Tuning an antibody Fv against a PilZ domain protein

The target is a PilZ domain-containing protein from Gammaproteobacteria.

Target sequence: MNDFSEKRSFYRMAVNGPVKFRVNGDSAVSTGSVLNLSSSGLLIASEQEVPVNSSMTVQITPTQAITPPLTAQVEVVRNEPDSSVGNRIACRIIKLLADDEAGPGFP

Starting Fv, numbered sequentially along each chain: VH: QVQLVQSGAELKKPGSSVKVSCKASGYTFTSHYINWVKQAPGQGLEWIGRINPGNGETHYNQDFKDKATLTVDKSTNTAYMELSSLRSEDTAVYYCARDRSNFLADWGQGTLVTVSS VL: DIQMTQSPSTLSASVGDRVTITCKASENVIIALSWYQQKPGKAPKLLIYGASDLHTGVPSRFSGSGSGTDFTLTISSLQPDDFATYYCGQSFYYPFTFGQGTKVEVK

Backbone model:
């Protein structure tokens, strides 16, 4: 992803990388990767299945330092099994979180 | 209560350098980036860069990478910005600001740097 | 770099007016958009973070909306303390960038 020959996709590619998430009310932190982030929402790949309507805290750590790390509260709107990535988890971004809003022990 | 107190106004000649300090109190200094912002007279805001006081990691606006150097002193909870090779267009008020997850929540009072011959 | 364009540049208003300021980003910044207030001789003050969340201590007459590229700051009933210059700022991409400002002045 260091080739800039397709400049229109540059900003879309800037928000890929590992994600940590915790379903609110749980103690366990799960991992995955960002498949897509846009004004319409966040799409995560993970082996962890997450029920629709779950509320989660997520932290995205970009693979390139083009964007800062991002912490957000999201709501799961769809979870679809996928043989190549485990689950495709579609989320609506509810709010971006300040440092003290992410809850104890997270990430 | 979070507080950022900056050093006083500076009058400098072209070609010289200046080091502006930003002393933090009221929070854990190493837990939040310190950002630096330029405001030239009568102008808007321009982000210079930020520093992670915990590990010294910096991110610079490319327009400032040869102008500004950001450092911290953890023992005094103080962030520094050094401006080199001063020119008249470097005349501005310079702010430090603590971010909260990339939002500039707490600001210092500003330091006027005037560059004149 | 992400260009942030505010409208209008100057706005004349009376106490009690509903004031609306817009901010447009040149690329999708999701909701990583903040609004700042600055009075002459003073540092900027954070009003809104995450496009719509009020910072601690900010009066409820201030509100923010939008996502992606189009954002709005609204003051529901302008007060004497609200005559100031307002800036939007994005923090989704490095470098962080600000709009050129909107001066709200007495009519």
């Amino acid at each position: 992803m260091n080739d800039f020959s397709e400049k229109r996709s540059f900003y879309r590619m800037a928000v890929n990388g590992p994600v940590k998430f915790r379903v609110n009310g749980d103690s366990a932190v799960s991992t995955g990767s960002v498949l897509n982030l846009s004004s319409s929402g966040l799409l995560i790949a993970s082996e962890q299945e997450v029920p629709v309507n779950s509320s989660m805290t997520v932290q995205i750590t970009p693979t390139q330092a083009i964007t800062p790390p991002l912490t957000a509260q999201v709501e799961v709107v769809r979870n679809e099994p996928d043989s190549s990535v485990g689950n495709r988890i579609a989320c609506r971004i509810i709010k971006l979180l300040a440092d003290d809003e992410a809850g104890p022990g997270f990430p | 209560q979070v507080q950022l107190v900056q050093s006083g106004a500076e009058l400098k000649k072209p070609g010289s350098s200046v080091k502006v300090s930003c002393k933090a109190s009221g929070y854990t200094f190493t837990s939040h980036y310190i950002n630096w912002v330029k405001q030239a007279p009568g102008q808007g805001l321009e982000w210079i860069g930020r520093i992670n006081p915990g590990n010294g990691e910096t991110h610079y606006n490319q327009d400032f990478k040869d102008k500004a150097t950001l450092t911290v002193d953890k023992s005094t909870n103080t962030a520094y910005m050094e401006l080199s090779s001063l020119r008249s267009e470097d005349t501005a008020v310079y702010y430090c600001a603590r971010d909260r997850s990339n939002f500039l929540a707490d600001w210092g009072q500003g330091t006027l740097v005037t560059v004149s011959s | 770099d992400i260009q942030m364009t505010q409208s209008p540049s100057t706005l004349s208003a009376s106490v009690g007016d509903r004031v609306t300021i817009t901010c447009k980003a040149s690329e999708n910044v999701i909701i990583a958009l903040s609004w700042y207030q600055q009075k002459p001789g003073k540092a900027p003050k954070l009003l809104i973070y995450g496009a719509s969340d009020l910072h601690t201590g900010v009066p409820s007459r201030f509100s923010g909306s939008g996502s992606g590229t189009d954002f709005t700051l609204t003051i529901s009933s302008l007060q004497p303390d609200d005559f100031a210059t307002y800036y939007c700022g994005q923090s989704f991409y490095y470098p962080f960038t600000f709009g050129q400002g909107t001066k709200v002045e007495v009519k």

Every structure and binding outcome here is computed, with nothing measured at the bench.

When heavy N102T and light A32L, D53A and F92W are introduced into the starting design, predicted binding declines sharply. Light W92 keeps target V15 and L37 and adds T67 and L70, while light L32 packs against target L70 and L96. However, heavy T102 loses the hydrogen bond to the target P69 backbone, light A53 drops a faint contact, and heavy H32 releases target D99. The extra hydrophobic packing apparently cannot offset the rest, so the starting Fv remains the working design.

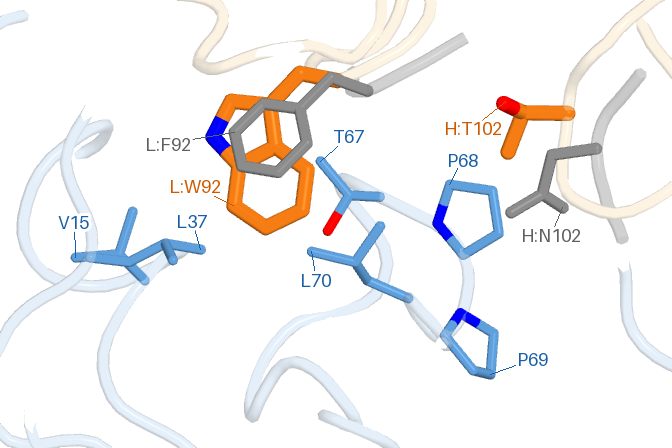
Light F92W and heavy N102T near target V15, L37 and T67 to L70, with old side chains gray, new ones orange and target residues blue. The close-ups each come from a single predicted structure, whose polar contacts are dashed; the text counts only contacts that most of the models share.

For the binder carrying heavy R50H and light I31W, predicted association is strongly disfavored relative to the working design. Heavy R50 only grazes target P68, whereas light I31 sits against target I93, K95 and L96. The variant has no reliable pose. Tryptophan may be too bulky for a spot that suits isoleucine, but the two changes cannot be separated.

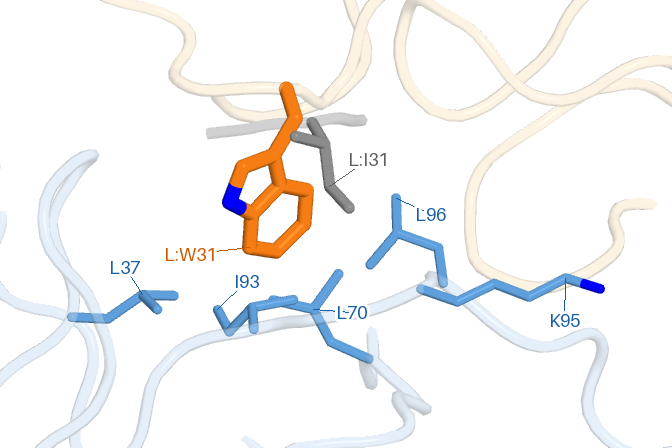
Light I31W beside target L37, L70, I93, K95 and L96.

All told, the heavy N102G, light G50F variant is expected to bind much more weakly. Glycine removes the heavy-chain side chain that meets target P68 and P69, and phenylalanine puts a ring where light G50 just brushes target L96. Lost contact and crowding are both plausible, though the model finds no convincing complex to confirm either.

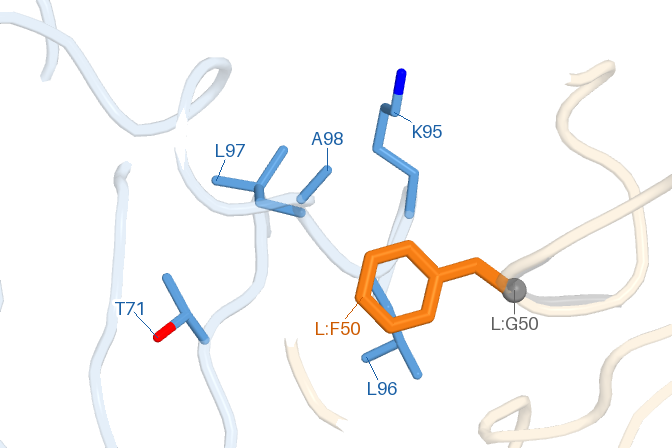
Light G50F, overlaid on the working design's pose, near target T71 and K95 to A98.

With heavy D99E and R100M, the prediction is looser binding than the working design. Heavy R100 packs on target A98 and forms a salt bridge with target D100, but methionine only skims both. Heavy position 99 has little contact to lose, so the missing positive charge beside an acidic target loop is the likelier cause.

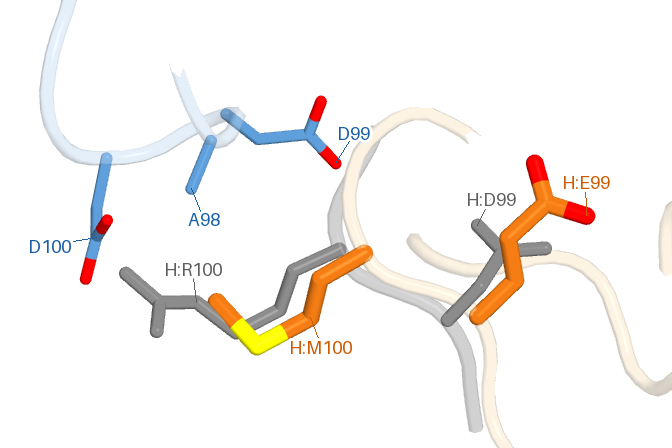
Heavy R100M and D99E next to target A98, D99 and D100.

When light S91T and F92Y go into the working design, predicted binding holds steady. Light 91 grazes target P68 either way, and light Y92 preserves the packing on target V15 and L37 while adding L70. This hydrophobic patch seems to accept either six-membered ring. With no clear gain, neither change is kept.

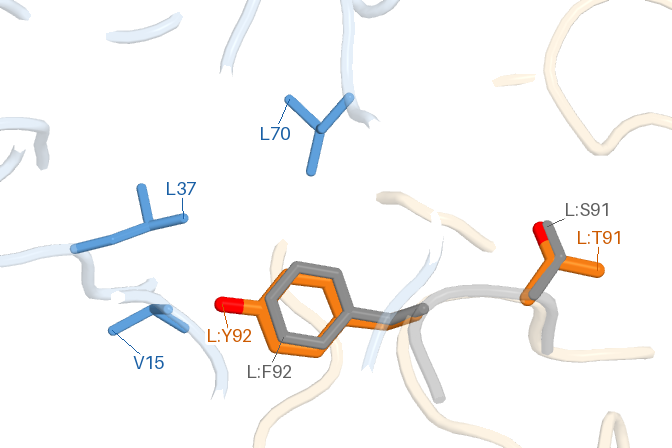
Light F92Y and S91T with target V15, L37 and L70.

For the binder carrying heavy S101G and light D53E, modelled association is favored over the working design. Light E53 now packs on target K95, which the shorter aspartate hardly reaches, placing an acid near a lysine. Heavy G101 gives up serine's hydrogen bonds to target L97 and D99, and heavy H32 also loses D99. In exchange, heavy R100 gains a backbone hydrogen bond with target D99, and heavy F103 moves from target L96 to A98. Glycine may let CDR-H3 settle differently, though either change could be responsible. Both join the working design.

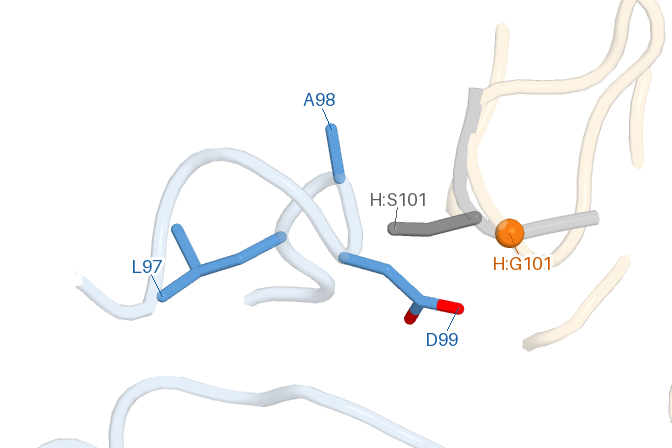
Heavy S101G alongside target L97, A98 and D99.

All told, the light I31Y, F92V variant is predicted to bind far more weakly. Light Y31 keeps target I93 and finds S39, including a backbone hydrogen bond, but abandons K95 and L96. Light V92 is presumably too short to reach target V15 and L37, and only brushes I66 to P68. Two hydrophobic contact sites are eroded together, and the changes are dropped.

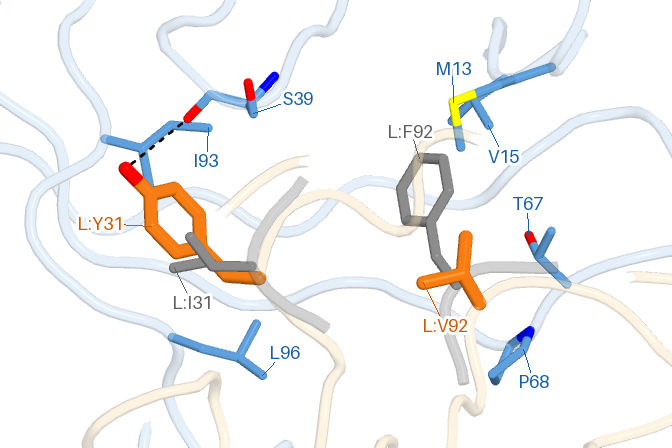
Light I31Y and F92V among target V15, S39, T67, P68, I93 and L96.

The light Y93L, Y94R candidate is probably much looser than the working design, going by the prediction. Light L93 retains target I66 and T67 but loses Y11 and A14. Light R94 keeps the backbone hydrogen bond with target I66 and adds a bond to the A65 backbone, yet no longer packs on T67 or P68. Rings stack well against proline, so losing that contact may be part of the cost.

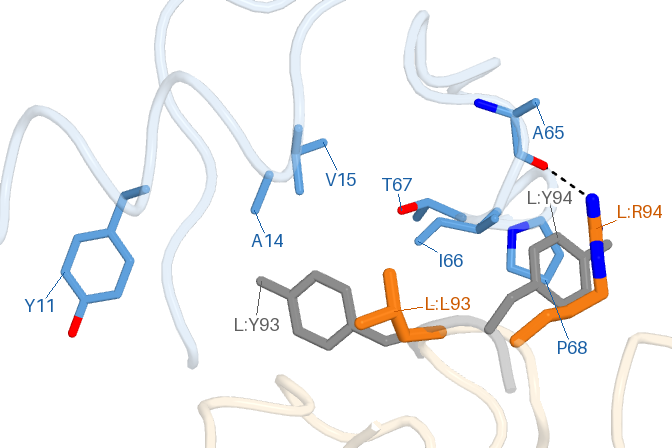
Light Y94R and Y93L with target Y11, A14 and A65 to P68.

When light E27L, A32G, Y94H and F96L are introduced, predicted binding falls steeply. In the working design, light E27 meets target Y11, light A32 grazes target L96, and light Y94 and F96 both lie against target P68. Altering both rings at that proline is a reasonable suspect, but there is no trustworthy pose to check.

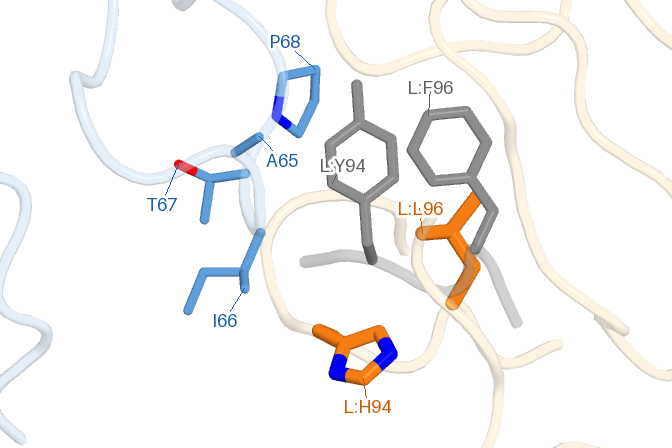
Light Y94H and F96L by target A65, I66, T67 and P68.

For the binder carrying heavy R100M, G101R and N102S plus light H55A, computed association is heavily disfavored. Heavy R101 looks productive, with a salt bridge to target D99 and a hydrogen bond to target T71. Meanwhile, heavy M100 loses the salt bridge to target D100, and heavy S102 loses the bond to the target P69 backbone. Light 55 has no steady contact in either form. Moving the arginine one position along does not appear to replace it, at least in this combination.

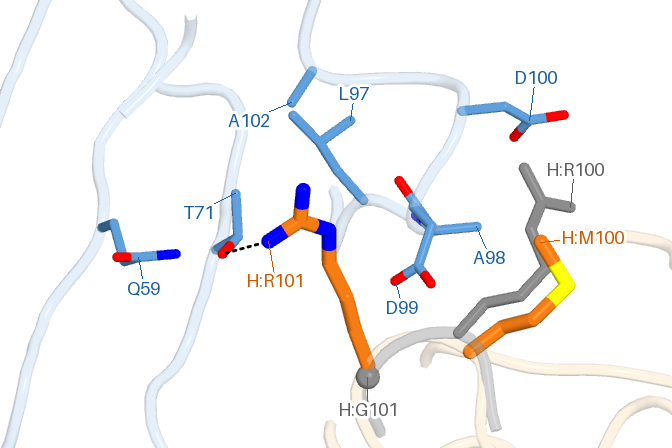
Heavy G101R and R100M facing target T71 and L97 to D100.

All told, the light G50K, Y93S variant is expected to bind much less tightly. Serine strips away a ring that contacts target Y11, A14, I66 and T67. Lysine brings a long, charged side chain to a position close to target L96, where there may be little room. No dependable pose emerges, so these explanations remain guesses.

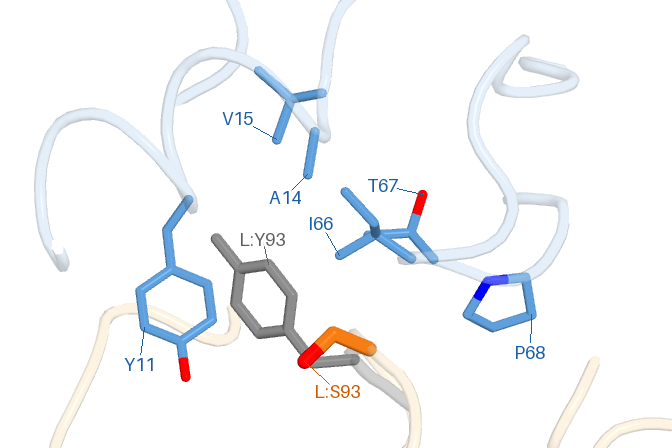
Light Y93S, overlaid on the working design's pose, near target Y11, A14 and I66 to P68.

Heavy N102D and F103Y with light Y94L and F96S come out probably far looser in the model. The light changes remove both rings from target P68. Heavy D102 lacks the amide that likely donates the hydrogen bond to the target P69 backbone, and heavy Y103 adds a hydroxyl to the ring resting on target A98. The complex is too uncertain to show which matters most.

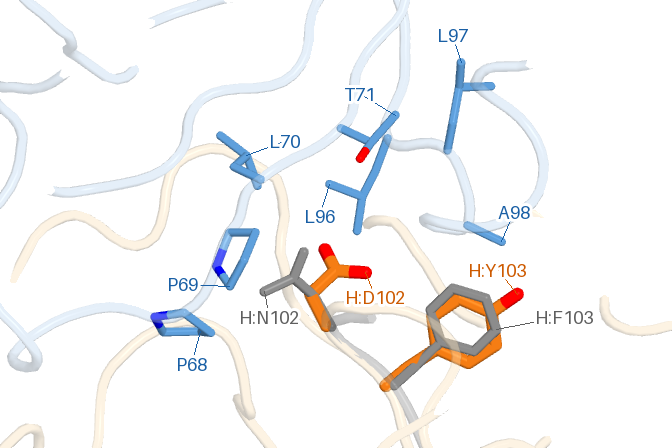
Heavy N102D and F103Y, overlaid on the working design's pose, near target P68 to T71 and L96 to A98.

When light Y93H and Y94F are introduced, predicted binding improves. Light H93 trades tyrosine's broad contacts for a hydrogen bond and packing with target T67. Light F94 retains the backbone hydrogen bond with target I66 and still packs on I66 and P68. Light I2, E27 and H93 all let go of target Y11, which suggests that contact is dispensable. A polar ring beside threonine and a nonpolar one beside proline look like a good match, and both changes carry forward.

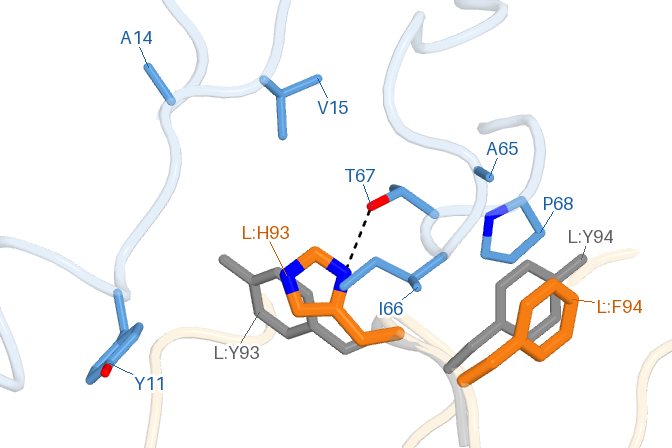
Light Y93H and Y94F with target Y11, A14 and A65 to P68.

For the binder carrying heavy H32Y and light I30V, Y49R and H55A, predicted association is favored over the working design. Light R49, a framework residue, makes a salt bridge with target E101 where tyrosine barely reaches, and heavy R100 gains one to the same glutamate. Heavy Y32 hydrogen bonds and packs with target D100, as histidine does by this stage. Light V30 keeps target L37 but loses S38, and light A55 stays out of contact.

There are costs: heavy N102 loses its bond to target P69, and light E53 leaves target K95 and sits near the like-charged target E101. Better charge pairing through the arginines is the most plausible source of the gain, though it is not isolated. All four changes enter the working design.

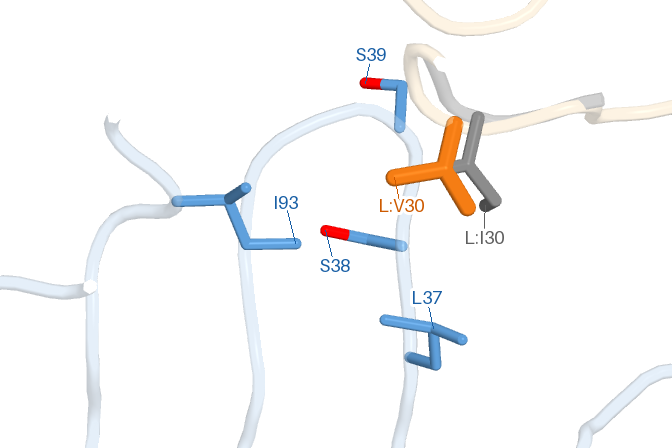
Light I30V near target L37, S38, S39 and I93.

All told, the variant with heavy R50H and F103R plus light F94Y and F96L is predicted to bind far more weakly. Heavy R50 and both light residues border target P68, while heavy F103 packs on target A98. Replacing light F96 and heavy F103 removes two aromatic contacts, which may explain why the model cannot settle on a pose, but no single change can be blamed.

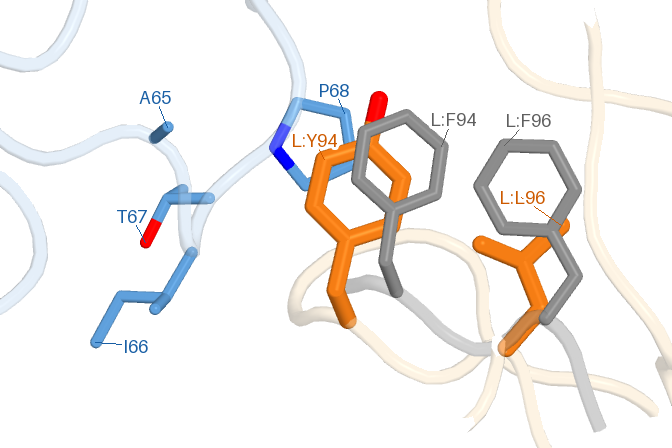
Light F94Y and F96L beside target A65 to P68.

For heavy R100G with light V30L, E53L and F92L, the forecast is much looser binding. Glycine erases the side chain bridging target D100 and E101. Light L92 removes the ring covering target V15, L37, T67 and L70, and light L30 reshapes another contact with L37. Any relief from taking light E53 away from target E101 seems to be outweighed, though no credible pose is available.

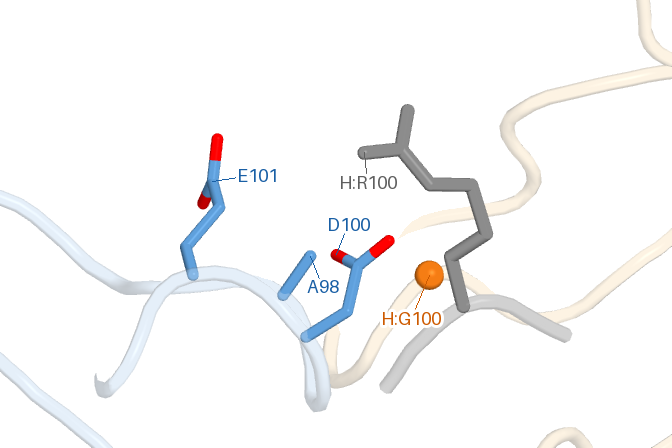
Heavy R100G opposite target A98, D100 and E101.

When light R49Y and F94Y restore the original tyrosines, predicted binding declines. Light 94 makes the same contacts either way, but both light 49 and heavy R100 lose their salt bridges to target E101. Heavy N102 regains its bond to target P69 and light E53 returns to target K95, without rescuing the result. This supports the inference that pairing with E101 is valuable, and the working design keeps light R49 and F94.

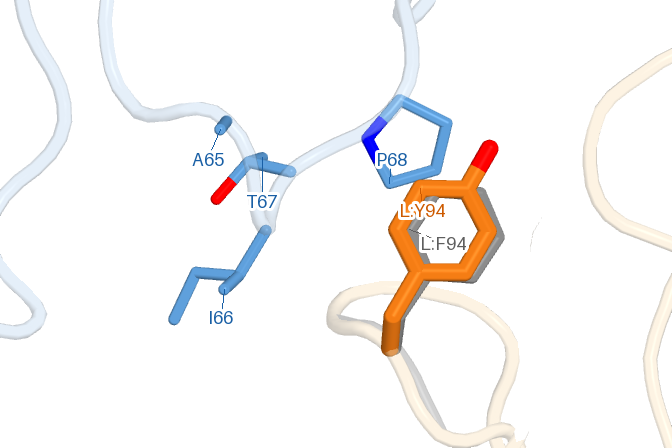
Light F94Y against target A65, I66, T67 and P68.

For the binder carrying heavy Y32F and G101D with light V30N and I31M, modelled association is strongly disfavored. Heavy F32 cannot offer a hydroxyl to target D100, and heavy D101 puts an acid beside target D99. Light N30 makes the contact with target L37 polar, while light M31 replaces the branched side chain lying on target I93, K95 and L96. Each could hurt, and without a reliable pose they cannot be ranked.

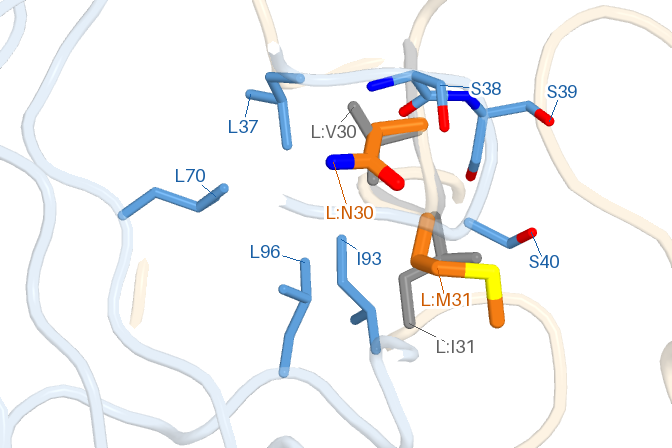
Light V30N and I31M, overlaid on the working design's pose, near target L37 to S40, I93 and L96.

The best design overall carries heavy H32Y and S101G with light I30V, Y49R, D53E, H55A, Y93H and Y94F. It has a confidently modelled interface and is predicted to bind far better than the starting Fv.

Its sequence: VH: QVQLVQSGAELKKPGSSVKVSCKASGYTFTSYYINWVKQAPGQGLEWIGRINPGNGETHYNQDFKDKATLTVDKSTNTAYMELSSLRSEDTAVYYCARDRGNFLADWGQGTLVTVSS VL: DIQMTQSPSTLSASVGDRVTITCKASENVVIALSWYQQKPGKAPKLLIRGASELATGVPSRFSGSGSGTDFTLTISSLQPDDFATYYCGQSFHFPFTFGQGTKVEVK

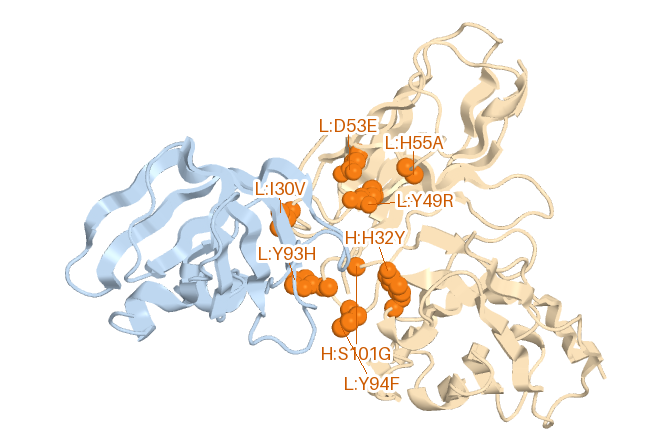
The whole final complex, with the target pale blue, the binder pale orange and side chains that differ from the start as orange spheres.

So what does this target want? At its acidic loop, D99 to E101, the predictions favor arginines at heavy 100 and light 49, a hydrogen-bonding ring at heavy 32, glycine at heavy 101 and phenylalanine at heavy 103 against target A98. Along target I66 to P68, they favor histidine at light 93 and phenylalanines at light 94 and 96, with the backbone hydrogen bond to I66 intact. The hydrophobic surface suits phenylalanine or tyrosine at light 92 for target V15, L37 and L70, a branched aliphatic residue at light 30 for target L37, and isoleucine at light 31 for target I93, K95 and L96.

The predictions disfavor candidates that remove heavy R100, replace heavy N102, enlarge light I31 or G50, or take the aromatic ring from light 92 or 96. Because changes always come in groups, these are trends rather than proven single-residue effects. Contact with target Y11 appears optional, and an added hydrogen bond or salt bridge is no guarantee of a predicted gain when existing contacts are given up for it.